Nanobody substitutions against a Verrucomicrobiota cytochrome c

A phenylalanine sits in a loop of the target, a cytochrome c from Verrucomicrobiota, beside a helical surface that mixes small alanines with longer polar and charged side chains. All structures and effects on binding described here are computed, not measured.

Target sequence: MKMQLTILSAALLLASPAAFGDAAAIYAKSCASCHGKDGTGNTKMGKKSGARDYTTAEGQKWSDAEGVKAILEGVKDGDKQKMKGYTGKITEAEAKELVAYIRTFKK

Starting nanobody: QVQLQESGGGLVQAGGSLRLSCAASGNTSSIIASGWYRQAPGKEREFVAGIILTTTFYADSVKGRFTISRDNAKNTVYLQMNSLKPEDTAVYYCAALKKGEVEFYWGQGTQVTVSS

Co-folded model of the target and the binder:
Amino acid sequence: MKMQLTILSAALLLASPAAFGDAAAIYAKSCASCHGKDGTGNTKMGKKSGARDYTTAEGQKWSDAEGVKAILEGVKDGDKQKMKGYTGKITEAEAKELVAYIRTFKK
Amino acid sequence: QVQLQESGGGLVQAGGSLRLSCAASGNTSSIIASGWYRQAPGKEREFVAGIILTTTFYADSVKGRFTISRDNAKNTVYLQMNSLKPEDTAVYYCAALKKGEVEFYWGQGTQVTVSS
Repeated sequence: MKMQLTILSAALLLASPAAFGDAAAIYAKSCASCHGKDGTGNTKMGKKSGARDYTTAEGQKWSDAEGVKAILEGVKDGDKQKMKGYTGKITEAEAKELVAYIRTFKK
Repeated sequence: QVQLQESGGGLVQAGGSLRLSCAASGNTSSIIASGWYRQAPGKEREFVAGIILTTTFYADSVKGRFTISRDNAKNTVYLQMNSLKPEDTAVYYCAALKKGEVEFYWGQGTQVTVSS
């Protein structure tokens, strides 16, 4: 019983990175503290790090490839880390879903 | 509150095609993402295809055979399923995500059976 539940839970966790729809949950868990639940970057950390306002056309001026790279590798300004990278924590497939999800913030 | 209703399922021979529809009703104006999942007997529900705005996503097992599309005027998402295989037999569920939410809304499912 417990081993089956543990295996099912682990399988669900391992299979979920390929599952569509995790982007909103990943954003809420990993991104919203800086970028805001509303995508504005109007948070203490977002203002400090210069987070983009994803609700604007200007805040959306980056390619999908640039977005995926930023999520996986992070963003630096010189030797200062503006945003940490998520390689090993977020897969490339999940990063592509996150980019598409972030596009939905544009007004 | 969003209600999702799937249709278009049925029995089809291998190699055949079906088109599933998912009609959304209720407060639909804030739906930002839609998708299809499926569940075969004794298996976990698995992702099939998804769409966020105009960007589409597919499970590897269906790439090149299935196409997701959306008609915003009709609040309907489609799954065109071609070159069907017995392994595609499952209950197909429509899912939708509203802006600002993290949990999907789900339909009741439609059975697709592919006979050899």

Numbering runs sequentially along each chain and follows no antibody scheme. The loop phenylalanine is target Phe20. At the start, binder Ala33, Phe47, Ile52, Phe57 and Phe104 surround it, and binder Tyr37 hydrogen-bonds to its backbone.

Trial 1. The substitution is Phe57 to Val in CDR2, where the ring lies against target Phe20, Lys96, Glu97 and Ala100. It is expected to reduce affinity sharply. The variant cannot be placed reliably on the target, perhaps because valine is too short to bridge loop and helix. The starting design stays.

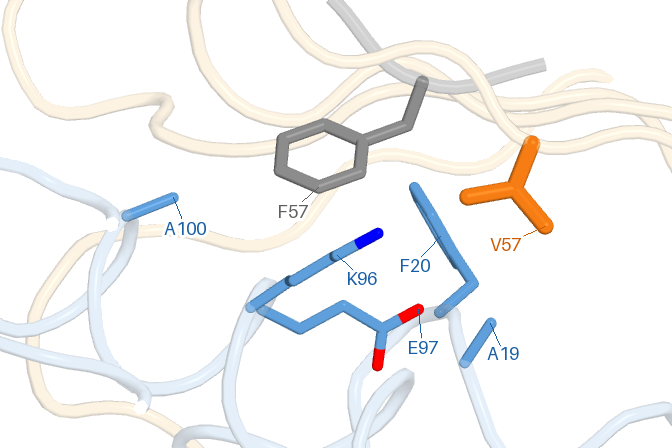
Phe57 to Val, with the old side chain gray, the new one orange, and target Ala19, Phe20, Lys96, Glu97 and Ala100 blue. Each close-up shows one of several predicted models, with close polar atoms joined by dashes; the text counts only contacts that most of the models share.

Trial 2. Ile32 to Val in CDR1 comes with Gly50 to Tyr and Ile52 to Val in CDR2. Ile32 contacts target Tyr101 and Thr104, Gly50 grazes Phe20, and Ile52 meets Phe20 and Ala100. The set is expected to hurt and is dropped. No dependable pose emerges. Shortening the isoleucines or crowding position 50 could be responsible, but the effects cannot be separated.

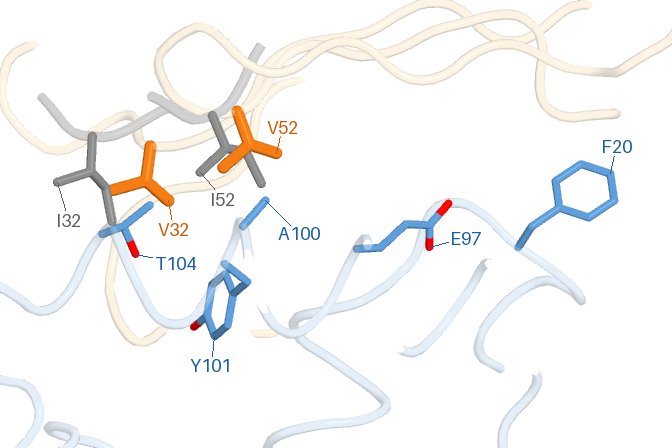
Ile52 to Val and Ile32 to Val, with target Phe20, Ala100, Tyr101 and Thr104.

Trial 3. Ile51 to Tyr alters a CDR2 residue that only brushes target Phe20. Relative to the starting design, this is expected to reduce affinity. The pose is uncertain, and so faint an original contact does not explain the loss.

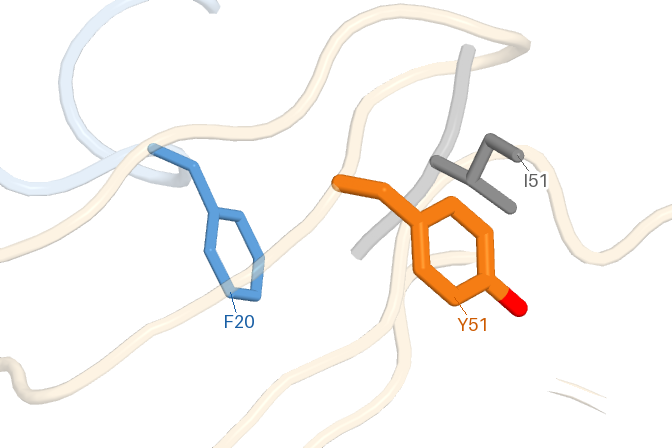
Ile51 to Tyr, with target Phe20.

Trial 4. Phe57 to Glu puts a charge where the ring meets target Phe20, Lys96, Glu97 and Ala100. The change is expected to hurt badly. No clear binding arrangement is found. Although Lys96 is nearby, a carboxylate probably sits poorly between a hydrophobic ring and the acidic Glu97.

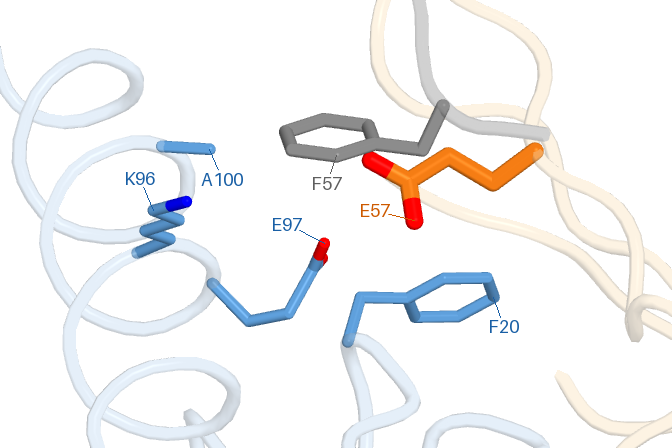
Phe57 to Glu, with target Phe20, Lys96, Glu97 and Ala100.

Trial 5. Gly50 to Leu adds a side chain where CDR2 lightly touches target Phe20. It is expected to reduce affinity greatly. The nanobody has no settled placement, which suggests that glycine leaves room the target's ring needs.

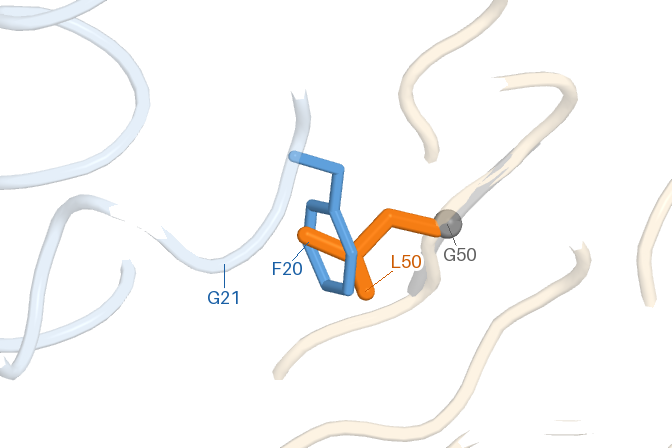
Gly50 to Leu, laid onto the earlier design's pose, with target Phe20 and Gly21.

Trial 6. Phe57 to Met offers a flexible hydrophobic chain in place of the ring touching target Phe20, Lys96, Glu97 and Ala100. This is expected to hurt severely, and the pose is unreliable. Hydrophobicity alone seems insufficient here, so the flat, rigid ring probably matters.

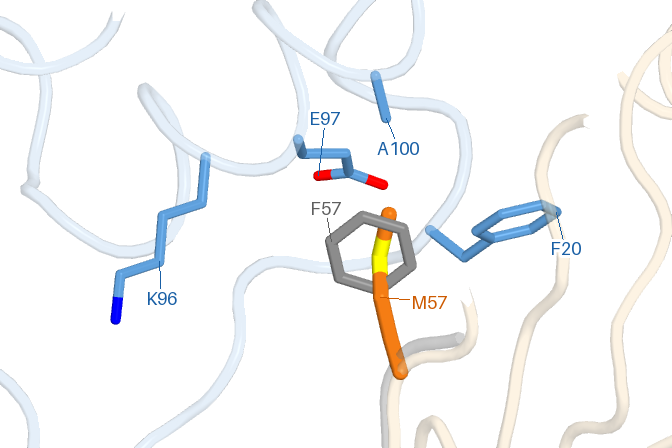
Phe57 to Met, with target Phe20, Lys96, Glu97 and Ala100.

Trial 7. Gly35 to Arg in CDR1, Phe57 to Leu in CDR2 and Phe104 to Ser in CDR3 are combined. Gly35 skims target Phe20, Phe57 links it to the helix, and Phe104 covers Phe20 and Gly21. Together they are expected to reduce affinity, so the starting design remains the best design so far. New contacts cannot be trusted. The set plausibly makes the surroundings of Phe20 too polar, though no single substitution can be blamed.

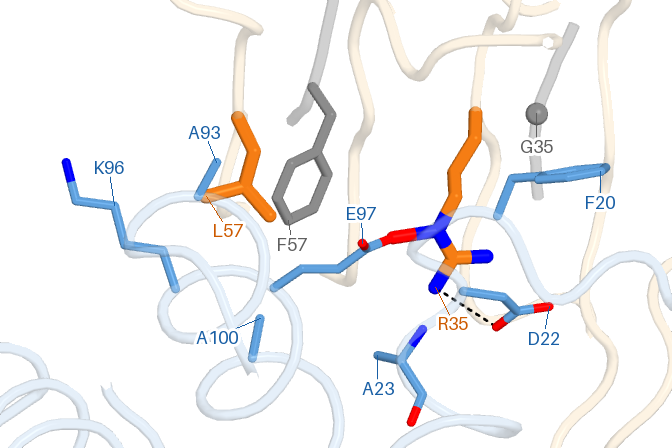
Phe57 to Leu and Gly35 to Arg, with target residues including Phe20, Asp22, Lys96 and Glu97.

Trial 8. Ile51 to Trp enlarges a CDR2 residue at the fringe of target Phe20. It is expected to hurt considerably, and it leaves the pose undefined. Since tyrosine also loses here, bulky rings may disturb the shape of CDR2 itself.

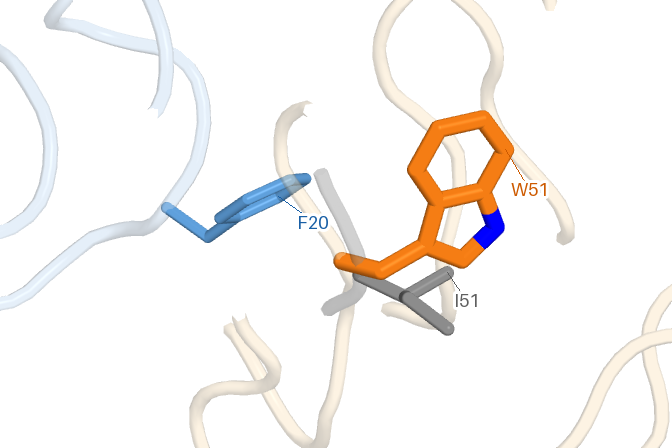
Ile51 to Trp, laid onto the earlier design's pose, with target Phe20.

Trial 9. Gly100 to Tyr changes a CDR3 residue with no consistent target contact. The substitution is expected to enhance affinity and is carried forward. The pose shifts, and the tyrosine rests against target Asp38. Its ring likely extends the interface to a second target loop, whose polar surface may suit the hydroxyl.

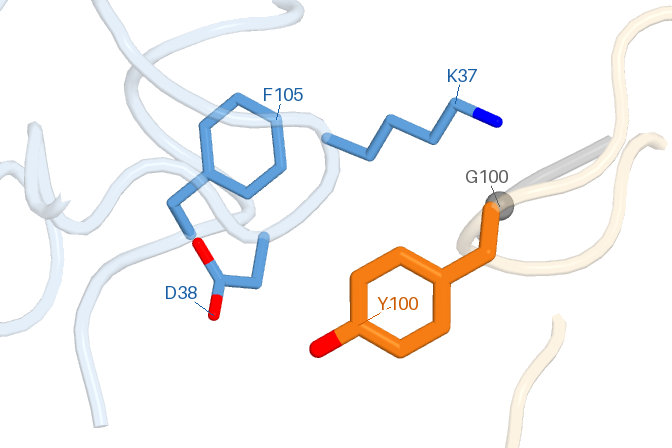
Gly100 to Tyr, with target Lys37, Asp38 and Phe105.

Trial 10. Thr55 to Phe replaces a small CDR2 residue that touches target Ala100. This is expected to help, and it joins Tyr100 in the best design so far. The ring keeps the Ala100 contact and also reaches target Asp64 and Arg103. The added coverage is the likely benefit, as aromatic rings often lie well along arginine side chains.

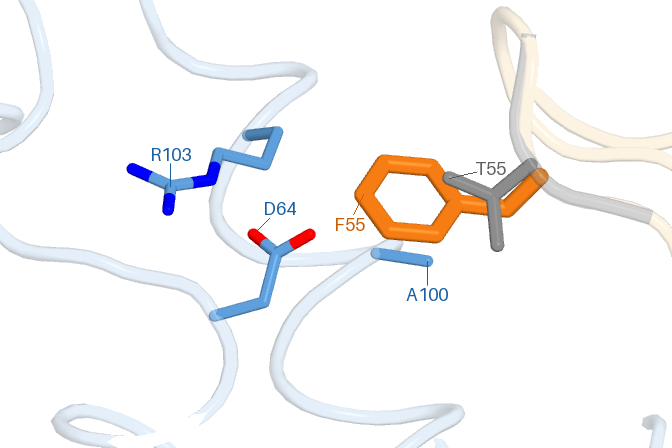
Thr55 to Phe, with target Asp64, Ala100 and Arg103.

Trial 11. Ala95 to Leu, Glu103 to Pro and Phe104 to Leu all fall in CDR3. Of the old residues, only Phe104 steadily touches the target, at Phe20 and Gly21. The combination is expected to enhance affinity, and all three are kept. Leu95 now meets Phe20, Leu104 retains only Gly21, and Pro103 makes no lasting contact. Elsewhere, binder Phe47 gains target Ala19 and binder Leu97 gains target Tyr101, while binder Tyr100 loses a contact with target Lys37. The leucines may fit the target loop better and proline may stiffen CDR3, but no contribution is isolated.

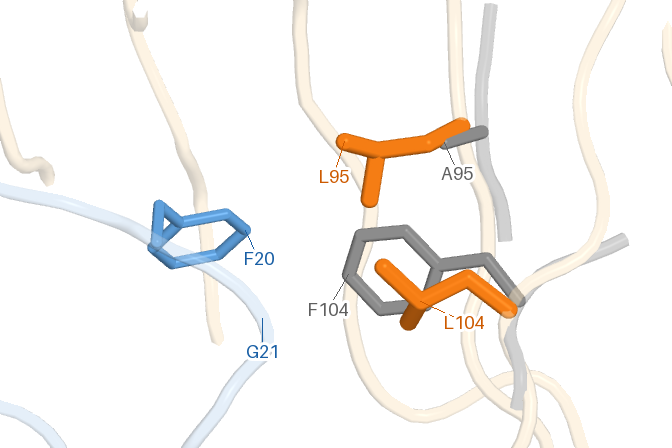
Phe104 to Leu and Ala95 to Leu, with target Phe20 and Gly21.

Trial 12. Ile32 to Phe enlarges the CDR1 residue lying against target Tyr101 and Thr104. Compared with the best design so far, it is expected to hurt greatly and is discarded. The ring keeps both partners, and binder Lys99 gains hydrogen bonds to Thr104. However, binder Leu95 loses target Phe20, and binder Leu97 trades target Ala24 and Tyr101 for Gly21. The extra bulk seems to displace hydrophobic packing that the hydrogen bonds cannot replace.

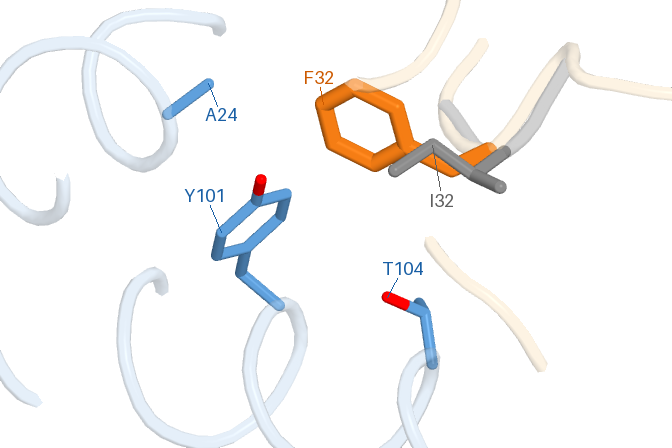
Ile32 to Phe, with target Ala24, Tyr101 and Thr104.

Trial 13. Gly35 to Trp places a large ring where CDR1 scarcely reaches target Phe20. It is expected to reduce affinity steeply and is not kept. The tryptophan contacts target Phe20 and Gly21 and hydrogen-bonds to Glu97. Meanwhile, binder Ile52 exchanges Phe20 for Glu97, and binder Phe47 loses target Ala18 and Ala19. The new contacts probably come at the cost of the existing fit around the loop.

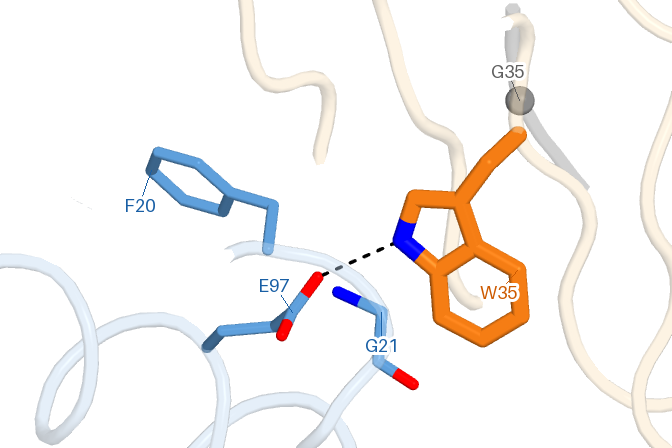
Gly35 to Trp, with target Phe20, Gly21 and Glu97.

Trial 14. Ile51 to Tyr is now made in the best design so far, where the isoleucine still only grazes target Phe20. It is expected to hurt, so isoleucine stays. Tyrosine touches Phe20 just as faintly, and binder Ile52 gains target Tyr101. These contacts do not account for the result.

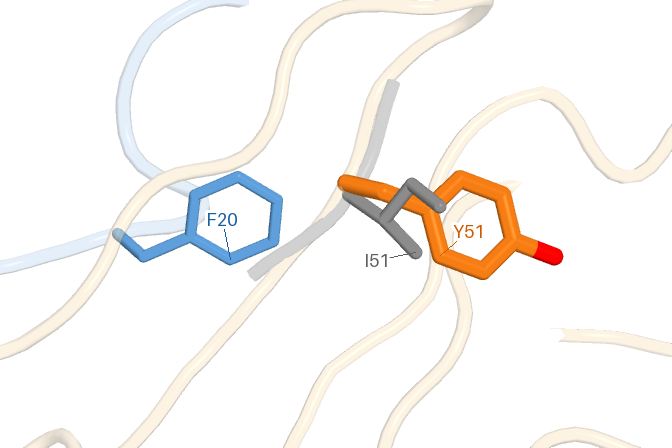
Ile51 to Tyr, shown beside target Phe20.

Trial 15. Gly50 to Leu is applied to the same design, whose glycine remains in marginal contact with target Phe20. The substitution is expected to reduce affinity heavily and is rejected. As in trial 5, no reliable pose appears, suggesting that the remodelled CDR3 opens no extra room here.

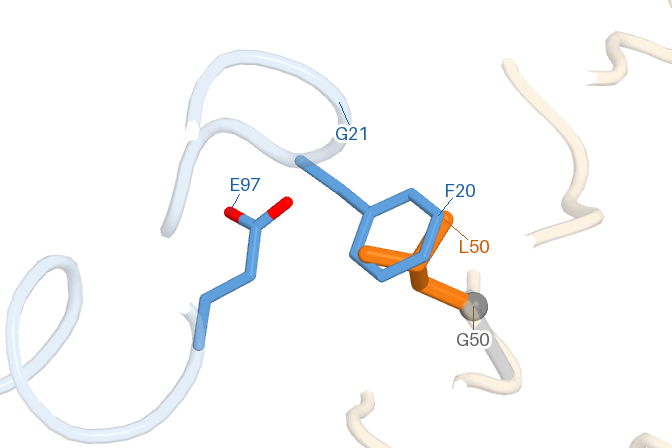
Gly50 to Leu, laid onto the earlier design's pose, with target Phe20, Gly21 and Glu97.

Trial 16. Leu53 to Trp changes the CDR2 residue resting on target Arg103 and Thr104. This is expected to hurt badly, and leucine is retained. Tryptophan holds only Arg103, while binder Phe47 loses target Ala18 and Ala19. A ring too large for this spot may tilt the nanobody away from the loop.

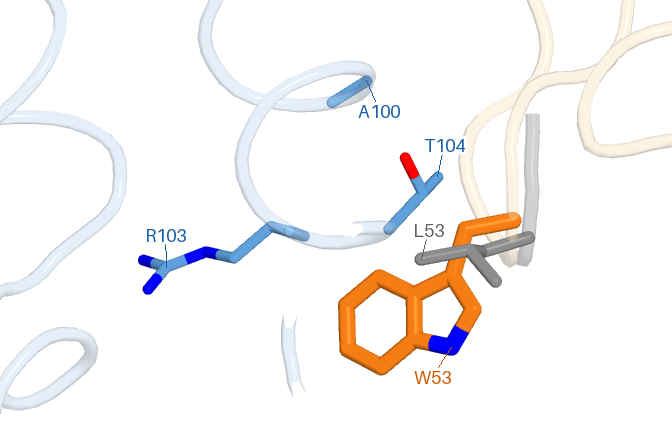
Leu53 to Trp, with target Ala100, Arg103 and Thr104.

The best design overall comes from trial 11 and carries Thr55 to Phe, Ala95 to Leu, Gly100 to Tyr, Glu103 to Pro and Phe104 to Leu. Together these are expected to enhance affinity greatly over the start, and the interface is predicted with confidence.

Final nanobody: QVQLQESGGGLVQAGGSLRLSCAASGNTSSIIASGWYRQAPGKEREFVAGIILTFTFYADSVKGRFTISRDNAKNTVYLQMNSLKPEDTAVYYCLALKKYEVPLYWGQGTQVTVSS

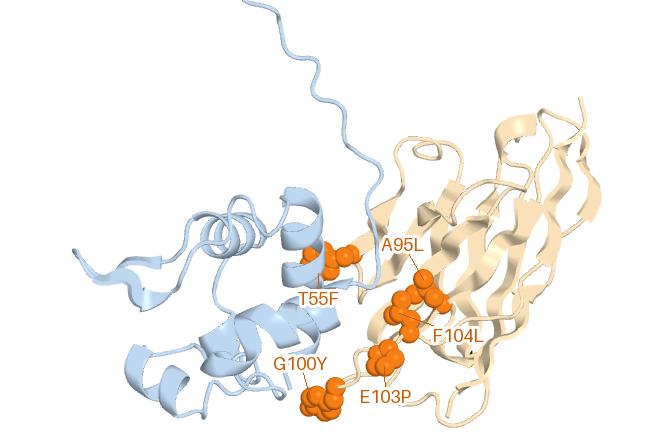
The whole final complex, with the target pale blue, the binder pale orange and side chains that differ from the start as orange spheres.

The predictions favor a snug hydrophobic pocket for target Phe20, formed by binder Tyr37, Phe47, Ile52, Phe57 and Leu95, with Tyr37 also hydrogen-bonding to the target backbone. At binder position 57 they strongly prefer phenylalanine to valine, methionine or glutamate. Against the helices they favor medium-sized aliphatic side chains, with binder Ile32 and Leu53 around target Thr104. Binder Leu97 and Val102 cover target Ala24, though neither is varied.

Added aromatic rings are favored where they reach new surface, with binder Phe55 against target Asp64 and Arg103, and binder Tyr100 against target Asp38 and Phe105. Binder Leu95, Pro103 and Leu104 are supported only as a set. The predictions argue against large side chains at binder Gly35 and Gly50 and against aromatic replacements at positions 32, 51 and 53, even when these bring new contacts.